Nanobody substitutions against a DUF559 domain-containing protein

The surface covered by the nanobody centred on short strands and adjoining loops, with helices at its edges. It belonged to a DUF559 domain-containing protein from Pseudomonadota, and it combined exposed arginines, a small hydrophobic patch and several acidic side chains.

Target sequence: MRDRARALRRGMTEAEQRLWYHLRAHRFLGLKFRRQAPLGRYIVDFVCMELRLIVELDGGQHAGQVAYDRRRDDWLRERDFTVLRFWNHQALQQTEAVLERIRLGVEQARARSSPPTPLP

Starting nanobody: EVQLVESGGGLVQAGGSLRLSCAASGFTVSDYYMYWYRQAPGKQRVVVASIFIDGEIYYSNSVKGRFTISRDNAKNTVYLQMNSLKPEDTAVYYCARLVRKDGRKGLHWGQGTQVTVSS

The predicted pose of the binder on its target:
Amino acid sequence: MRDRARALRRGMTEAEQRLWYHLRAHRFLGLKFRRQAPLGRYIVDFVCMELRLIVELDGGQHAGQVAYDRRRDDWLRERDFTVLRFWNHQALQQTEAVLERIRLGVEQARARSSPPTPLP
Amino acid sequence: EVQLVESGGGLVQAGGSLRLSCAASGFTVSDYYMYWYRQAPGKQRVVVASIFIDGEIYYSNSVKGRFTISRDNAKNTVYLQMNSLKPEDTAVYYCARLVRKDGRKGLHWGQGTQVTVSS
């Protein structure tokens, strides 16, 4: 049992596994989420491609990576992705609050996906 | 030492088939998220297929129905079976493993194998 759980965690952290339990198999608002999804040169934790909504869990990284993070975020935003970020401890200890924040992001993304009115 | 060695590329006529192999050493393929990417001349590397630790599989729309990713845990090898090949499938194909360094996700790449599909 521990060996299987340990093997699964090599690909996802405990926080990621906790959140994936709620997002998988269309469990969250009937939406399809993908995990460890390649977008260009980057791998994101979770994405709903229909809404271009990304959910990222962060373990508290430190200095030396700011330029990479900014380049990644800019690349994603240029492609109309929205990124919601949470700390690992929020996903583990405040799971329902994280899910509510994701739900609000879904509502905002659905409002954005309405066809735009053509402009002259 | 962690290594990914692709093989099985070559020249094939359109409509033909090839099977690519990614032999891994220094780690167990079933413990990691594994990917096939390709890079056509002058283009960016793009994902073709992936196989996850629990066996979940993804294909890009351009190859779905024609390509099949699999793994053989006894041989520690990931495969890409490519059928109904088209000239647009011409590319260097890369095997990759998901890694984490300093909390960041990245890919550890193999050296690649050339696939050329002639009309």

Nothing was measured in a laboratory: every structure was modelled, and every effect was judged by computation. Numbering ran sequentially along each chain, without an antibody numbering scheme.

In the starting model, the binder's CDR2 loop gathered around target Arg34 and Arg35, while CDR1 lay across Gly11, Gln36 and Pro38. CDR3 covered target Ile43 and reached the acidic Glu16, Asp45 and Asp69.

The first variant changed binder tyrosine 58 to aspartate, in CDR2, and the predicted effect was neutral. Ring packing against target Arg34 gave way to a salt bridge, while binder Tyr35 lost contact with target Ile43. Gains and losses may have cancelled, and the starting design remained the running best.

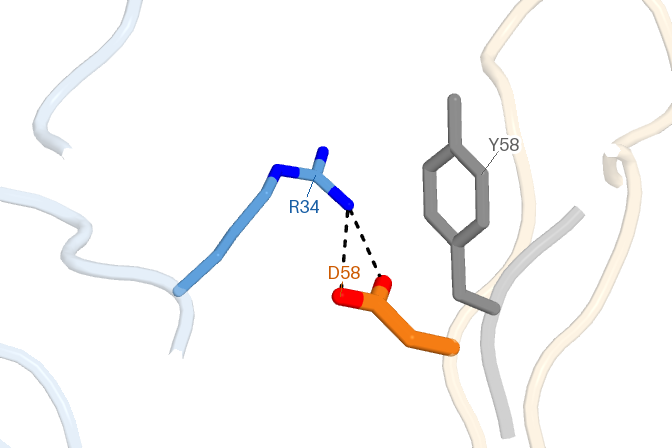
Tyrosine 58 to aspartate beside target Arg34, with the old side chain in gray, the new one in orange and the target in blue. Here and below, any dashes link polar atoms that lie close in one sampled model; some don't hold up in repeat predictions, and the text doesn't count them.

Changing aspartate 54 to tyrosine, also in CDR2, had a negative predicted effect. Asp54 had formed a salt bridge with target Arg35, which an uncharged ring could not reproduce. That loss was a plausible cause, although the variant could not be placed reliably on the target.

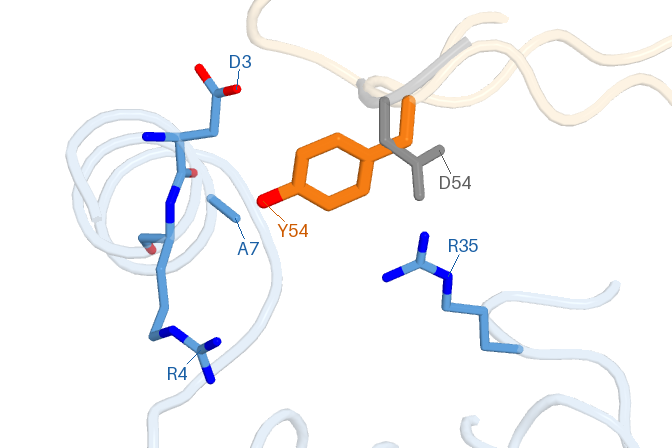
Aspartate 54 to tyrosine, with target Asp3, Arg4, Ala7 and Arg35.

For phenylalanine 52 to tyrosine, in the same loop, the predicted effect was strongly positive. The ring still rested against target Arg35, but the residue now hydrogen-bonded to Arg34 and to the backbone of Arg35 and Gln36. The added hydroxyl apparently found polar partners without sacrificing packing. Elsewhere, binder Ser50 gained a hydrogen bond to target Arg34, binder Asp31 met target Ala7, and binder Lys105 traded its salt bridge with target Glu16 for a bond to the Ile43 backbone. This variant became the running best.

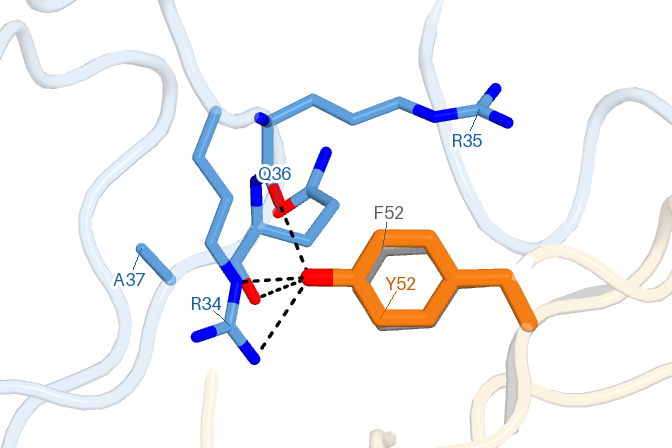
Phenylalanine 52 to tyrosine, with target Arg34, Arg35, Gln36 and Ala37.

Combining tyrosine 35 to methionine in CDR1 with leucine 107 to asparagine in CDR3 had a strongly negative predicted effect. Both original residues had touched target Ile43, and Tyr35 had also contacted Pro38 and bonded to the Gln36 backbone. No dependable pose emerged. Poorer coverage of the hydrophobic patch was a possible reason, but neither substitution was tested alone.

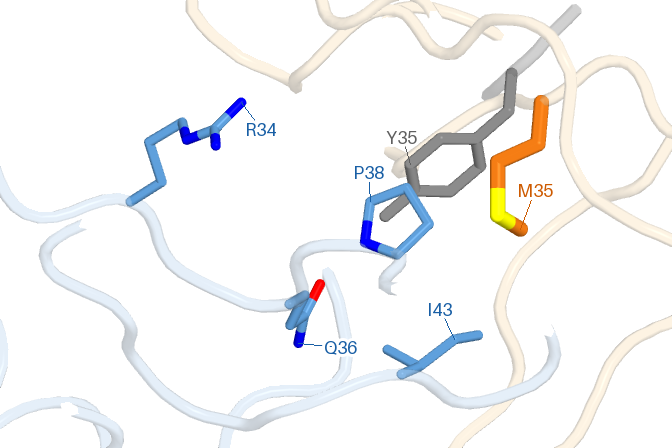
Tyrosine 35 to methionine, with target Arg34, Gln36, Pro38 and Ile43.

Tyrosine 58 to aspartate was then repeated with Tyr52 present, and its predicted effect was strongly negative. Asp58 touched target Arg34 without forming a salt bridge. Binder Ser50 and Tyr52 lost their hydrogen bonds to that arginine, and binder Asp31 left target Ala7. The Tyr58 ring may have held Arg34 in position for those bonds, which would explain why it was dispensable before they existed.

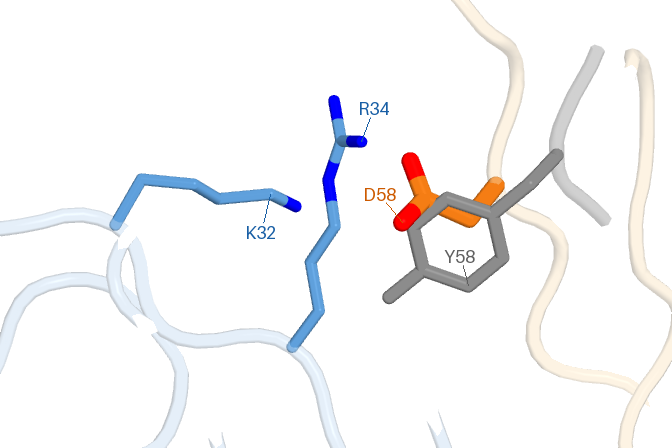
Tyrosine 58 to aspartate, with target Lys32 and Arg34.

A large negative predicted effect followed the change of tyrosine 52 to aspartate. Asp52 formed a salt bridge with target Arg35, but the ring's packing and the hydrogen bonds disappeared, and the binder shifted. Binder Glu56 lost its own bridge to Arg35, and Ser50 its bond to Arg34. Matching the charge seemed a poor replacement for the tyrosine's fit.

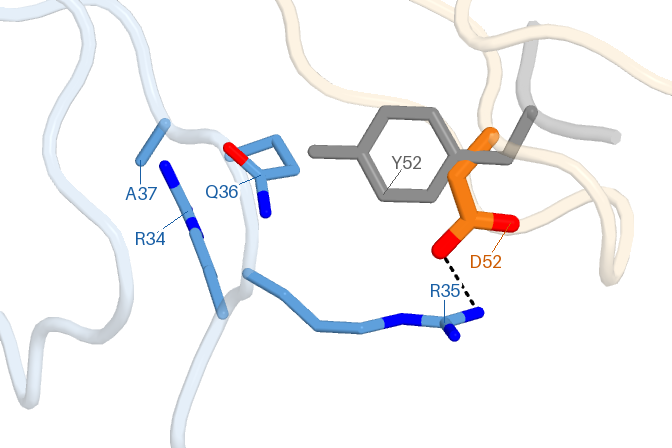
Tyrosine 52 to aspartate, with target Arg34 through Ala37.

Next door, isoleucine 53 to glutamine gave a negative predicted effect. Ile53 had only grazed target Ala7, Leu8 and Gly11, and glutamine made similarly faint contact with Arg10, Gly11 and Arg35. The cost may have been indirect, since binder Ser50 and Tyr52 lost their bonds to target Arg34, and binder Tyr35 left target Ile43.

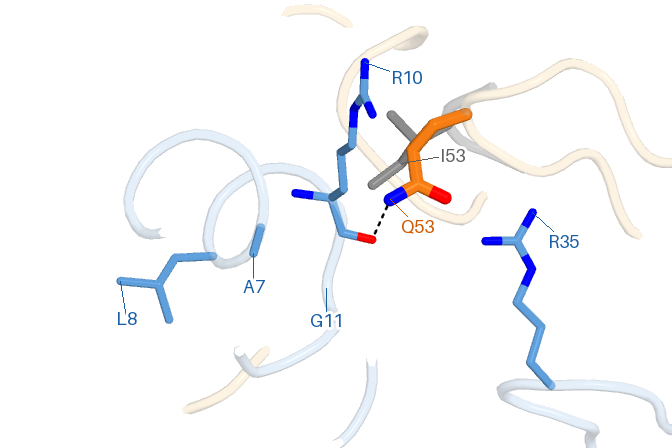
Isoleucine 53 to glutamine, with target Ala7, Leu8, Arg10, Gly11 and Arg35.

When tyrosine 33 to histidine in CDR1 accompanied tyrosine 52 to leucine, the predicted effect was negative. His33 kept contact with target Gly11 and Gln36 and bonded to the Gly11 backbone, but no longer engaged Arg35. Leu52 lay against Arg35 without the tyrosine's hydrogen bonds, and binder Ser50 released target Arg34. This variant alone could not apportion the loss.

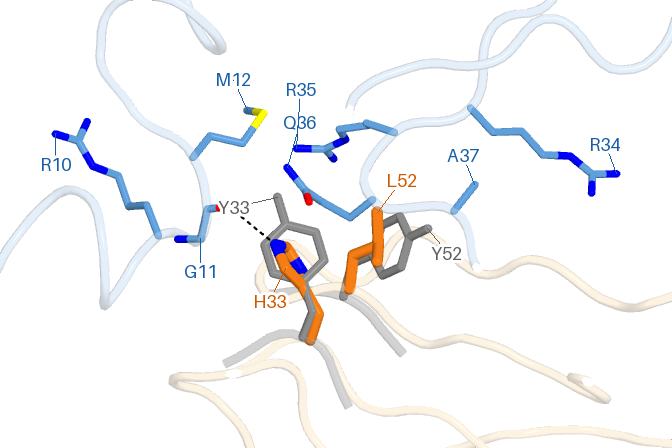
Tyrosine 33 to histidine and tyrosine 52 to leucine, with target Arg10 through Met12 and Arg34 through Ala37.

On its own, tyrosine 52 to leucine had a strongly negative predicted effect. The model found no convincing placement, consistent with a need for the tyrosine's bonds to target Arg34 and the neighbouring backbone. The milder result of the preceding pair suggested that His33 had partly compensated.

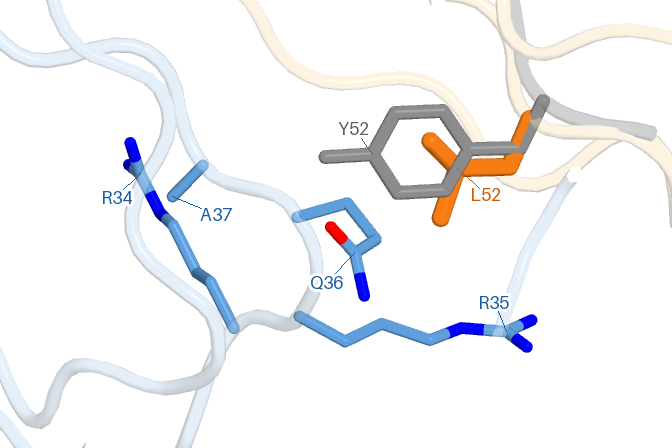
Tyrosine 52 to leucine, with target Arg34, Arg35, Gln36 and Ala37.

Aspartate 54 to serine came with arginine 104 to glutamine in CDR3, and the predicted effect was again strongly negative. In the running best, Asp54 had paired with target Arg35, while Arg104 lay against target Gln65 and Tyr68. The variant's pose was uncertain. Losing the acid fitted the earlier result at position 54, but the shares of the two substitutions remained unknown.

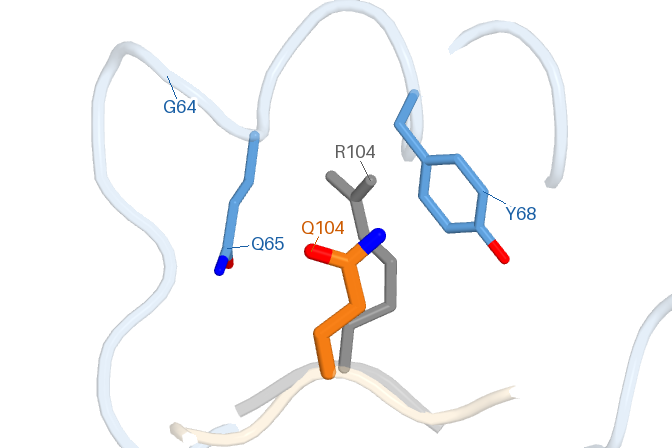
Arginine 104 to glutamine, laid onto the earlier design's pose, with target Gly64, Gln65 and Tyr68.

Together, tyrosine 33 to phenylalanine and tyrosine 58 to aspartate produced a large negative predicted effect. Phe33 contacted target Met12, Arg35 and Gln36 but lacked the hydrogen bond to Arg35. Asp58 gained a salt bridge to target Lys32, yet binder Ser50 and Tyr52 again lost their bonds to Arg34, and Tyr35 its contact with Ile43. Because Asp58 alone had been very costly in this background, Phe33 could not be judged.

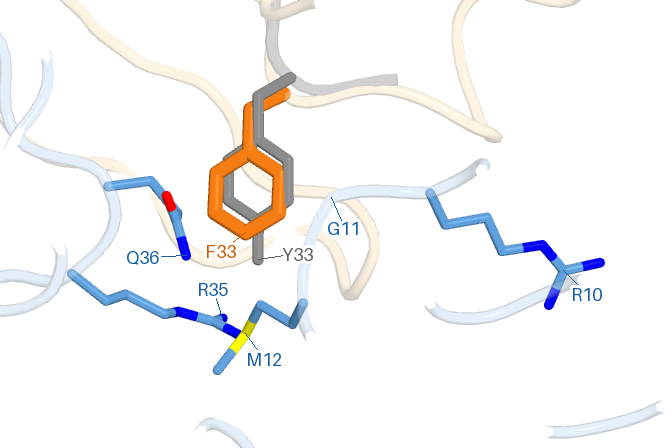
Tyrosine 33 to phenylalanine, with target Arg10, Gly11, Met12, Arg35 and Gln36.

For tyrosine 33 to tryptophan with lysine 105 to glutamine in CDR3, the predicted effect was strongly negative. Lys105 had formed a salt bridge with target Asp45, rested on Ile43, and bonded to Gln36 and the backbone of Ile43 and Val44. Without a trustworthy pose, the lost charge could not be separated from the added bulk at position 33.

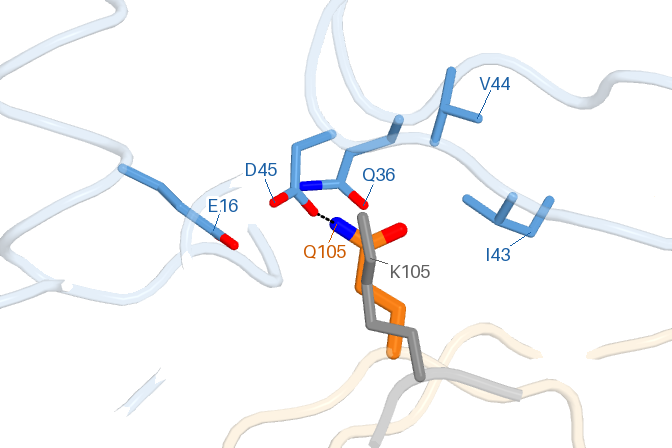
Lysine 105 to glutamine, with target Glu16, Gln36, Ile43, Val44 and Asp45.

Returning tyrosine 52 to phenylalanine while changing arginine 100 to lysine in CDR3 had a strongly negative predicted effect. Arg100 had paired with target Glu16 and bonded to the Gly11 backbone. Lysine preserved the charge, but its contacts could not be modelled reliably. The reversion undid the earlier large gain and might have explained the result by itself.

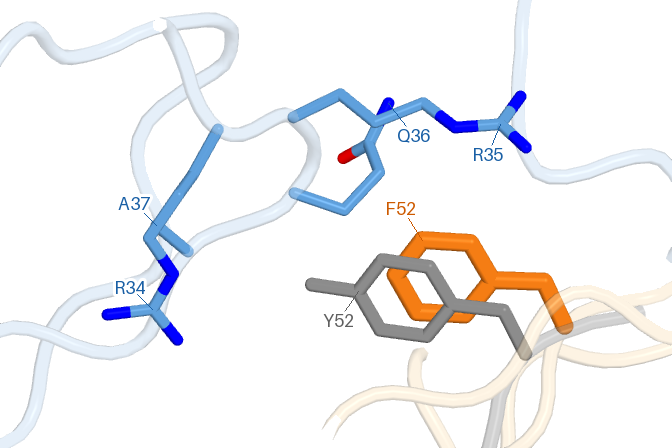
Tyrosine 52 to phenylalanine, with target Arg34 through Ala37.

The single substitution of lysine 105 to phenylalanine was strongly negative in its predicted effect. No reliable arrangement of the complex was found. A ring could in principle cover target Ile43, but it offered neither a charge for Asp45 nor a donor for the nearby hydrogen bonds, and it may have been too bulky.

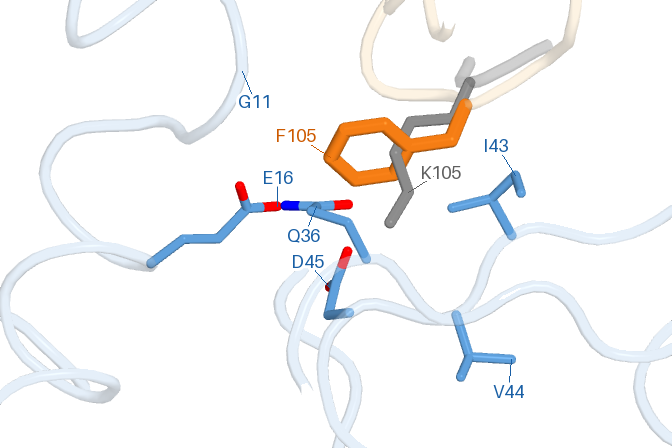
Lysine 105 to phenylalanine, laid onto the earlier design's pose, with target Glu16, Gln36, Ile43, Val44 and Asp45.

With tyrosine 52 to phenylalanine and isoleucine 53 to valine, the predicted effect was large and negative. Phe52 retained only its packing against target Arg35, and the shorter Val53 made no consistent contact. Binder Ser50 and Lys105 lost their respective bonds to target Arg34 and the Ile43 backbone. The missing hydroxyl was probably enough to account for this, leaving valine's role unclear.

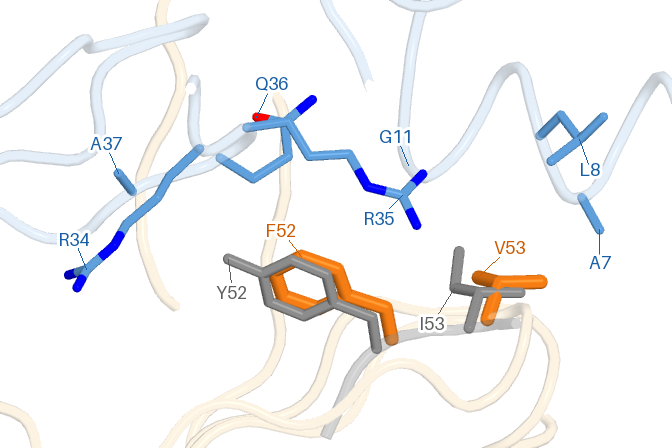
Tyrosine 52 to phenylalanine and isoleucine 53 to valine, with target Ala7, Leu8, Gly11 and Arg34 through Ala37.

Combining tyrosine 32 to asparagine in CDR1 with glycine 106 to phenylalanine in CDR3 had a positive predicted effect. Tyr32 had leaned on target Arg10, whereas neither new residue touched the target consistently. Binder framework residue Tyr37 gained a bond to the target Gly40 backbone, while binder Tyr33 and Lys105 lost their respective bonds to Arg35 and the Ile43 backbone. These contacts did not clearly explain the gain, and neither substitution could be credited alone. Both were carried into the running best.

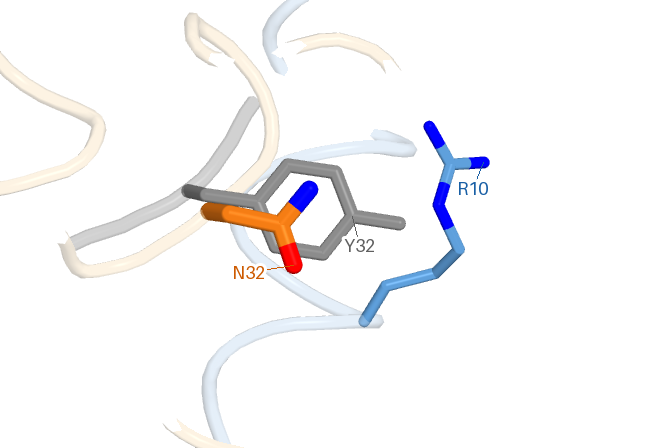
Tyrosine 32 to asparagine, with target Arg10.

The best design overall therefore carried tyrosine 32 to asparagine, phenylalanine 52 to tyrosine and glycine 106 to phenylalanine. Their combined predicted effect was strongly positive relative to the start, and the interface was modelled with moderate confidence.

Final nanobody: EVQLVESGGGLVQAGGSLRLSCAASGFTVSDNYMYWYRQAPGKQRVVVASIYIDGEIYYSNSVKGRFTISRDNAKNTVYLQMNSLKPEDTAVYYCARLVRKDGRKFLHWGQGTQVTVSS

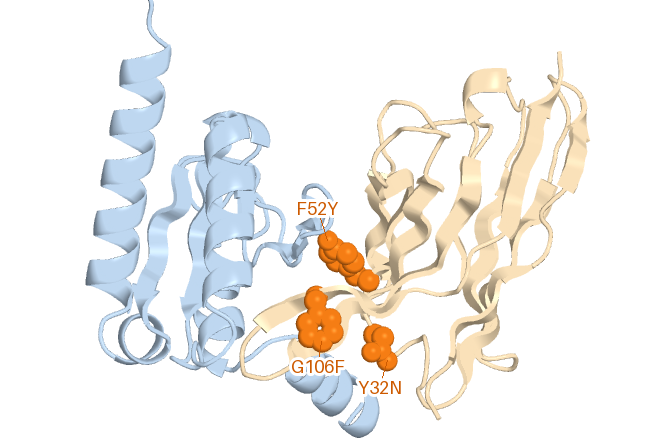
The whole final complex, with the target in pale blue, the binder in pale orange and the side chains that differ from the start as orange spheres.

The predictions most clearly favored tyrosine at binder position 52, where it could lie against target Arg35 and hydrogen-bond to Arg34 and the adjacent backbone. Phenylalanine, leucine and aspartate all fared much worse. Around it, the favored binder kept Ser50 and the Tyr58 ring against target Arg34, acids at positions 54 and 56 for Arg35, and hydrophobic Ile53 beside target Ala7 and Leu8.

Across the rest of the site, the predictions favored keeping binder Lys105 near target Asp45 and Gln36. Support for binder Tyr35 and Leu107 on the hydrophobic patch, and for Arg100 and Arg104 near the target's acids, was less direct because they changed only in paired substitutions. Asn32 and Phe106 were likewise supported only as a pair. The changes to avoid were removing charges that already had partners, disturbing the hydrogen bonds around target Arg34, and exchanging the tyrosines in that network for acids simply because arginines lay nearby.